Scientist: The target is 4-oxalocrotonate tautomerase from Pseudomonadota: MPIIRLEMLTGRTHEQKSELAEVLTRETARIAKCALSDVQLVITEVDRSMWSVGGTLAEPNPIRSTAR

The starting minibinder is: STLNLRLIALEIVEDGDDIVARAPFIDLDDGDPIILEITDPKKDKGDVAAIFYAALAALSSDQEVTVSAERDGDTIYLDFTPRPKKD

This is the structural model for those sequences.
Amino acid sequence: MPIIRLEMLTGRTHEQKSELAEVLTRETARIAKCALSDVQLVITEVDRSMWSVGGTLAEPNPIRSTAR
Amino acid sequence: STLNLRLIALEIVEDGDDIVARAPFIDLDDGDPIILEITDPKKDKGDVAAIFYAALAALSSDQEVTVSAERDGDTIYLDFTPRPKKD
């Protein structure tokens, strides 16, 4: 049974996310030749402050207890 | 539909009895990334994830793309853009 994982930044509407889930599930089931109910899909939304490209995540301003 | 995504790259690997495909997309409306991962436990039909990405790339693009697949050992490479011509 295929498992689909989506990682995206926060901000999309529920309707937008529902369309993604519908299209991906439908196309996956079609290509894999399985029932729609065989496909699982999970959405993980990430706040922009938790998304880094080669950098260190930002820390809270008042407390600098962490060295890297 | 309101989907307007562009597939940037695709990596397909075998992980034990699973085929795992991972692809970053760019949302053409806002430039934000979406990362798609599909795991399919049917190793003998490992090309299903590659075929799915080819179909999704065609659906997500403003333009048609030619997609071809080539196996090299345990890795399947997908070319989802026009290939450069050799001169």

All structures and outcomes here are computed predictions, not measured affinities.

The first variant is E37D. What does the binder's Glu37 touch, and what happens?

Colleague: Glu37, in strand 4, forms a backbone hydrogen bond and a salt bridge with the target's Arg5. Predicted binding is reduced, and the model cannot place the variant reliably. Aspartate keeps the charge but is a methylene shorter, so it may struggle to reach the arginine.

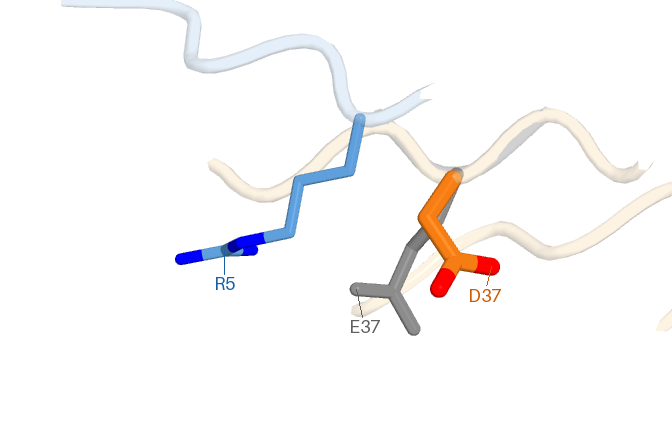
E37D beside the target's Arg5, with the old side chain gray, the new one orange and target residues blue. Throughout, dashed lines are the polar contacts of just the one model drawn; the text counts only contacts that most of the models share.

Scientist: What about E37D together with L36F and A55S?

Colleague: Besides Glu37's link to the target's Arg5, this involves Leu36, which rests against the target's Leu6 and Leu24. Ala55, in helix 1, has no lasting contact. The modelled interface deteriorates sharply, leaving no dependable pose. The drop exceeds that of E37D alone, suggesting a further cost from the bulkier phenylalanine, the polar serine or both.

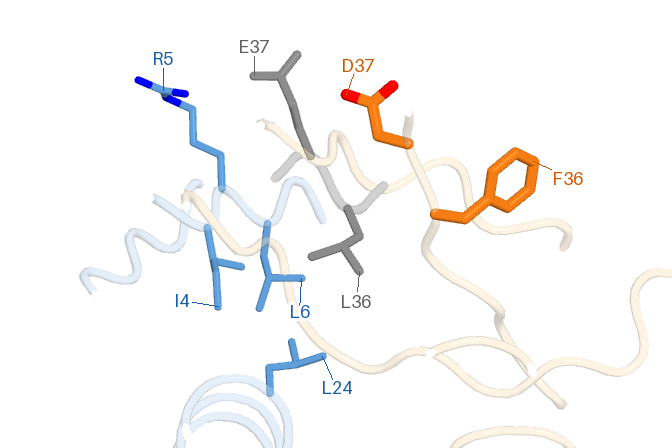
E37D and L36F laid onto the earlier pose, with the target's Ile4, Arg5, Leu6 and Leu24.

Scientist: And E37D with I35L and L59I?

Colleague: Ile35, two places from Glu37, pairs its backbone with the target's Glu7 and lies against the target's Trp51. Leu59, in helix 1, grazes the target's Val23. This variant is much less likely to bind, by the model, and its placement is uncertain. Leucine lacks the beta branching that suits strands, which might compound the effect of E37D, but its share isn't isolated.

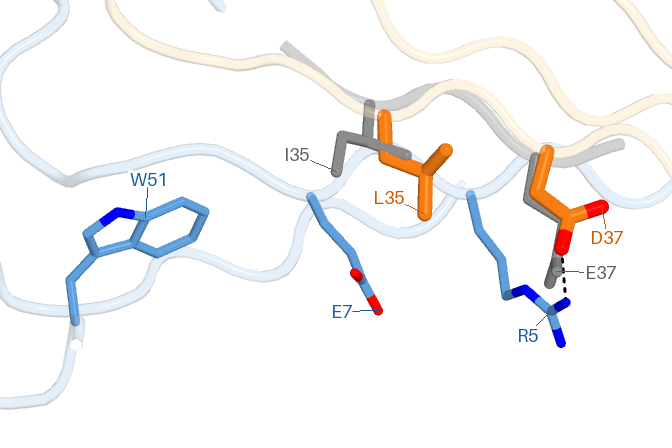
E37D and I35L with the target's Arg5, Glu7 and Trp51.

Scientist: How does L36F fare with V48Y and F52W?

Colleague: Leu36 meets the target's Leu6 and Leu24, while Val48 and Phe52, in helix 1, have no consistent target partners. Predicted binding is greatly reduced, and no convincing complex emerges. All three side chains grow, so crowding is plausible, either at the interface or within the binder.

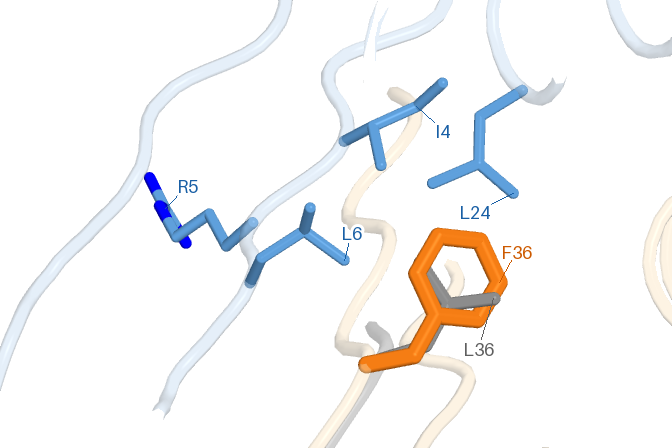
L36F with the target's Ile4, Arg5, Leu6 and Leu24.

Scientist: Next come D27N, P33E and I35V. What do the original residues do?

Colleague: Asp27, in strand 3, forms a salt bridge with the target's Arg12. Pro33 nestles against the target's Leu9 and Trp51, and Ile35 meets its Glu7 and Trp51. The modelled interface deteriorates badly, with no trustworthy pose. Neutralizing the aspartate, putting a charge beside nonpolar residues and trimming the isoleucine could each contribute.

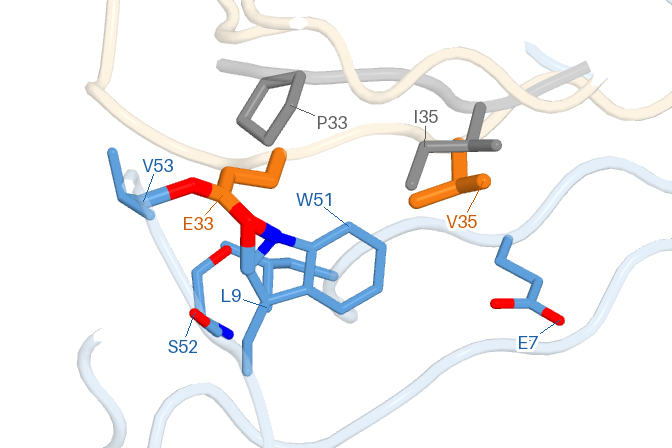
P33E and I35V with the target's Glu7, Leu9, Trp51 and Val53.

Scientist: What does I51V do by itself?

Colleague: The binder's Ile51, in helix 1, leans on the target's Ile31. With valine there, the design is less likely to bind, by the model, and the docking becomes uncertain. Only a methylene is removed, so this hydrophobic contact probably depends on isoleucine's full reach.

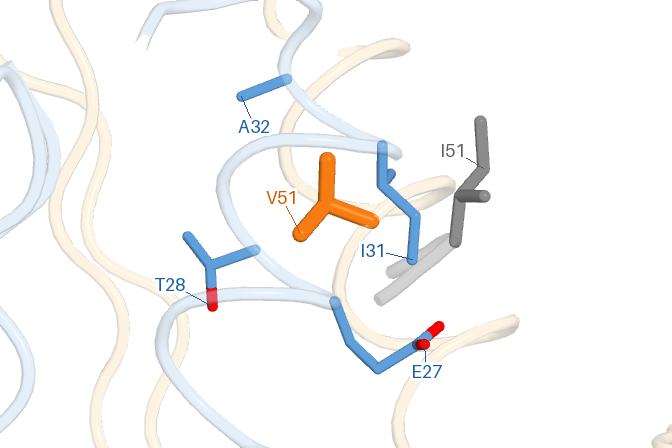
I51V laid onto the earlier pose, with the target's Glu27, Thr28, Ile31 and Ala32.

Scientist: What about D32A, T39S and F52Y?

Colleague: The binder's Asp32 touches the target's Leu9 and forms a salt bridge with its Arg48. Thr39 pairs backbone to backbone with the target's Ile3, and Phe52 has no stable contact. Predicted binding is much reduced, and the pose is unresolved. Alanine cannot make the salt bridge, and serine favors strands less than threonine does, though the added tyrosine hydroxyl could also matter.

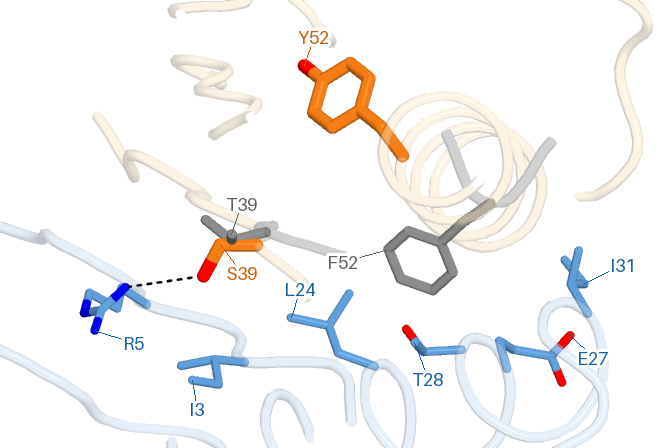
T39S and F52Y with the target's Ile3, Arg5, Leu24, Glu27, Thr28 and Ile31.

Scientist: And D27S, I38L and K42S?

Colleague: Asp27 pairs with the target's Arg12, Ile38 sits against the target's Ile4, and Lys42 is a loop residue without a regular partner. The modelled interface deteriorates, and the binder has no well-defined position. The missing negative charge or the reshaped strand residue may be responsible, but this variant can't separate them.

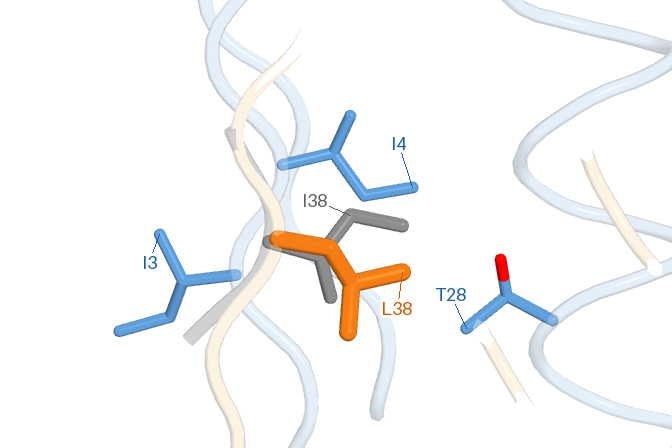
I38L with the target's Ile3, Ile4 and Thr28.

Scientist: What happens with I35W, L36V and L59Y?

Colleague: Ile35 contacts the target's Glu7 and Trp51, Leu36 its Leu6 and Leu24, and Leu59 just brushes its Val23. The model rates this variant less likely to bind and offers no firm placement. Two large rings might be hard to accommodate, while valine might leave a gap at position 36.

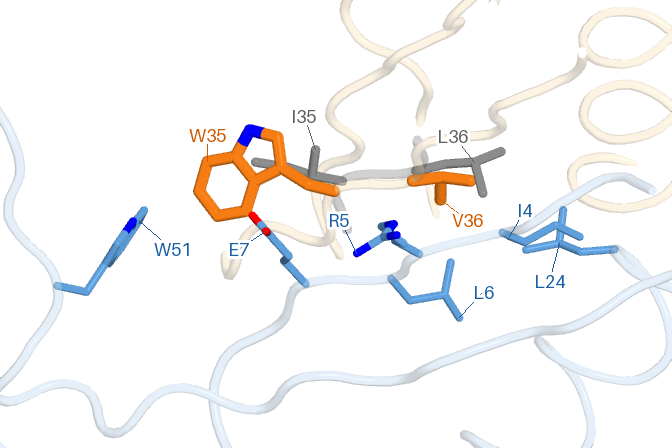
I35W and L36V with the target's Leu6, Glu7, Leu24 and Trp51.

Scientist: Now T2I alone, near the binder's amino terminus?

Colleague: Thr2, in a loop, hydrogen-bonds to the target's Glu19. Predicted binding is essentially unchanged. Ile2 lies along the target's Glu19, Leu20 and Val23, so the added nonpolar contact seems to roughly offset the lost hydrogen bond. The starting design remains the baseline, with none of the substitutions so far retained.

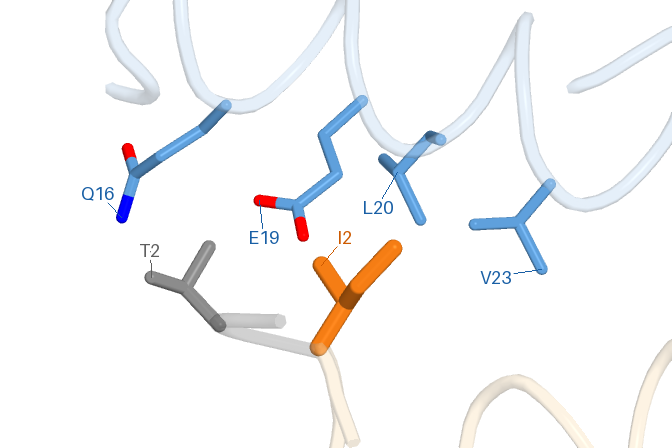
T2I with the target's Gln16, Glu19, Leu20 and Val23.

Scientist: How about I34D, P41W and F52M?

Colleague: Ile34, in strand 4, contacts the target's Met8 and Arg12. Pro41, in a loop, skims the target's Met1, and Phe52 has no persistent contact. The modelled interface deteriorates severely, and no credible pose remains. Despite the nearby arginine, aspartate may be a poor match for a position against methionine, though the other two substitutions could share the blame.

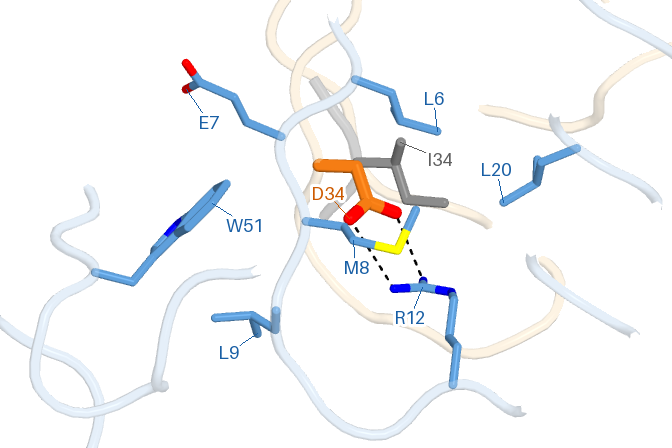
I34D with the target's Leu6, Met8, Arg12 and Leu20.

Scientist: What if T2I comes with P41D and A50D?

Colleague: Thr2 has its hydrogen bond to the target's Glu19, Pro41 its faint contact with the target's Met1, and Ala50, in helix 1, no steady partner. Predicted binding is improved, and this variant becomes the baseline.

Ile2 again covers the target's Glu19, Leu20 and Val23. Asp41 has no consistent contact and Asp50 only grazes the target's Ile31, but the binder's Asp40 gains a hydrogen bond to the backbone of the target's Met1. Since T2I alone is neutral, the gain appears to need one or both aspartates. Replacing the proline may let the loop settle differently.

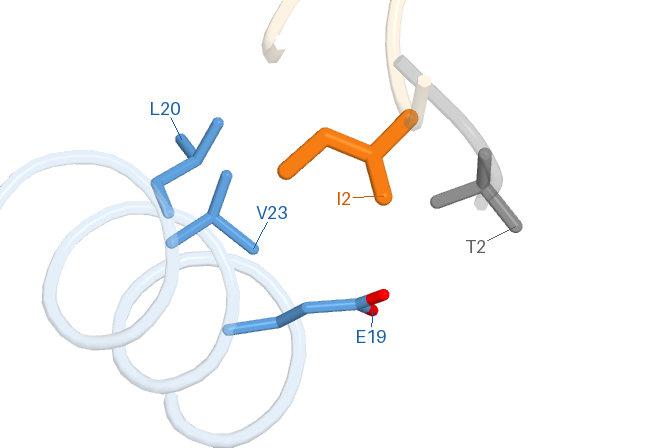
T2I with the target's Glu19, Leu20 and Val23, the earlier binder laid onto the variant's pose.

Scientist: On that baseline, what does L59I do alone?

Colleague: Here Leu59 rests on the target's Leu24. The modelled interface improves, so L59I joins the baseline. Ile59 reaches the target's Leu20 and Val23 as well as Leu24, suggesting that its branching better fits this hydrophobic helix face. Its earlier appearance alongside E37D and I35L, on the starting design, may have masked that fit.

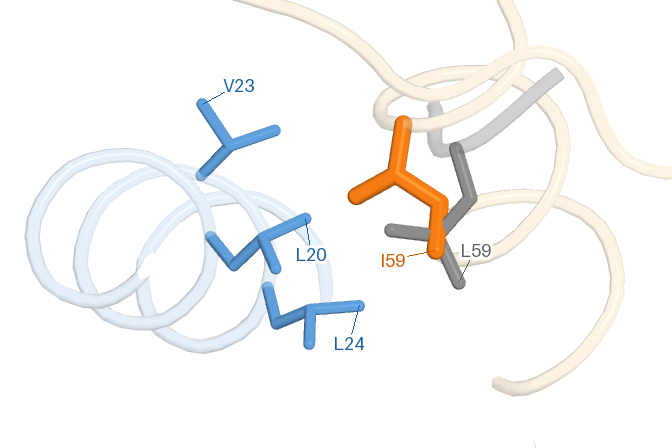
L59I with the target's Leu20, Val23 and Leu24.

Scientist: What about L36M, D40P and K43R?

Colleague: Leu36 still meets the target's Leu6 and Leu24, and Asp40 lies against the target's Pro2. Lys43, in a loop, touches the target's Ala32 and hydrogen-bonds to its backbone. This variant is far less likely to bind, by the model, and its position is indeterminate. Proline lacks a backbone amide hydrogen and could distort the end of strand 4, while methionine may fit less snugly than leucine. Neither explanation is isolated, and the baseline stays.

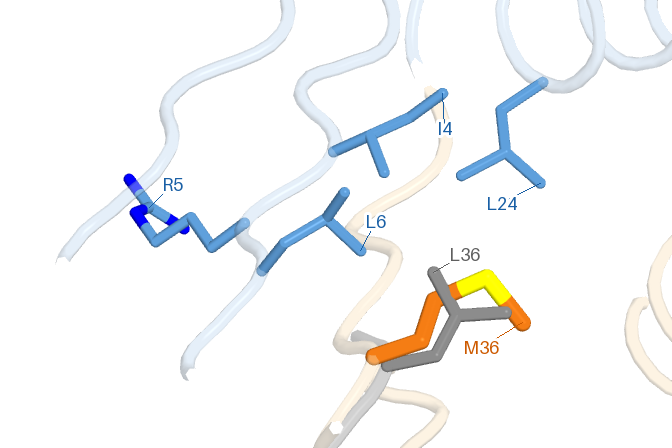
L36M with the target's Ile4, Arg5, Leu6 and Leu24.

Scientist: And I34L, K42R and Y77T?

Colleague: In this baseline Ile34 contacts the target's Arg12, Lys42 lightly touches the target's Met1, and Tyr77, in strand 6, has no stable target contact. Predicted binding is improved, and all three are carried forward.

Leu34 trades the contact with Arg12 for the target's Leu6 and Met8, more natural partners for a hydrophobic side chain. Arg42 still only brushes Met1, and Thr77 gains no partner. That makes Leu34 the most visible explanation, although no variant tests it alone.

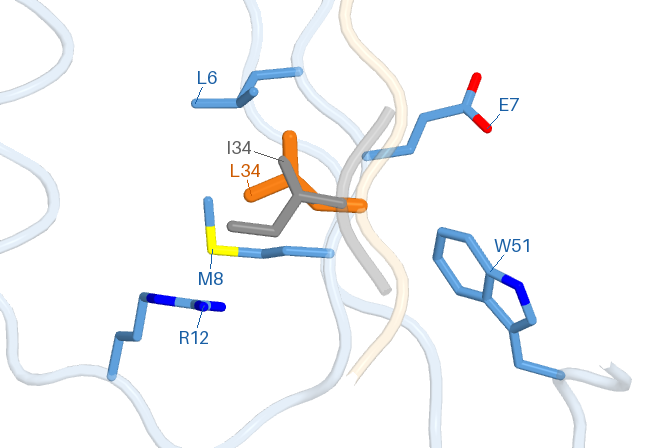
I34L with the target's Leu6, Glu7, Met8, Arg12 and Trp51.

Scientist: What happens with D47K, A55N and R71I?

Colleague: Asp47, in helix 1, and Arg71, in strand 5, have no regular target contacts. Ala55 lies just within reach of the target's Leu24, Glu27 and Thr28. The modelled interface deteriorates, so the baseline stands.

Lys47 now touches the target's Ile31, Asn55 meets its Leu24 and hydrogen-bonds to its Thr28, and Arg42 contacts its Ala32, including a backbone hydrogen bond. Ile71 makes no lasting contact. However, the binder's Pro33, Leu36 and Ile38 lose their contacts with the target's Val53, Leu24 and Ile4, respectively. The larger asparagine may wedge the surfaces apart, so that the new contacts come at the expense of the strand's hydrophobic fit.

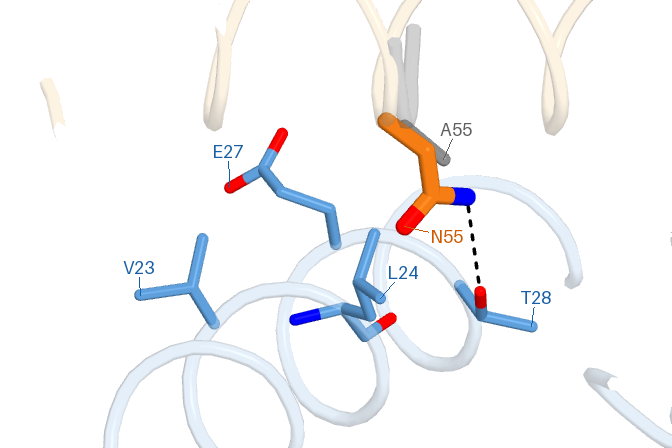
A55N with the target's Val23, Leu24, Glu27 and Thr28.

Scientist: Which design is best overall?

Colleague: The baseline carrying T2I, I34L, P41D, K42R, A50D, L59I and Y77T. Its predicted binding is greatly improved over the start, and the model is confident of its interface. Its sequence is: SILNLRLIALEIVEDGDDIVARAPFIDLDDGDPLILEITDDRKDKGDVADIFYAALAAISSDQEVTVSAERDGDTITLDFTPRPKKD

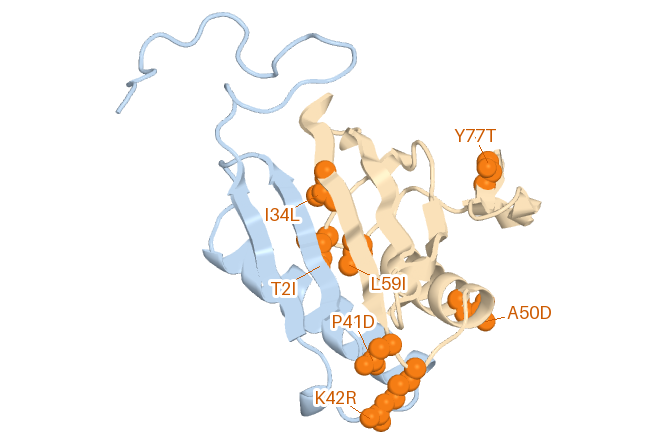
The final complex, with the target pale blue, the binder pale orange and side chains that differ from the start as orange spheres.

Scientist: So what does this target want from a binder?

Colleague: The predictions favor a strand that extends the target's sheet, with binder positions 35, 37 and 39 pairing with the target's Glu7, Arg5 and Ile3. Along it they favor nonpolar side chains of moderate size: Leu34 and Leu36 against the target's Leu6, Met8 and Leu24, Ile38 against its Ile4, and Pro33 and Ile35 against its Trp51.

On the target's helix, they favor Ile51 against Thr28, Ile31 and Ala32, and Ile59 against Leu20, Val23 and Leu24. Position 2 accepts threonine or isoleucine.

Complementary charges surround this core. The binder's Glu37, Asp27 and Asp32 meet the target's Arg5, Arg12 and Arg48, respectively, and the binder's Arg22 meets the target's Glu7.

The clearest things to avoid are shortening Glu37 or the binder's Ile51, since each alone reduces predicted binding. Evidence from combined substitutions also argues, less firmly, against removing those acidic groups, replacing Leu36, putting a charge at 33 or 34, placing proline at 40 or enlarging Ala55.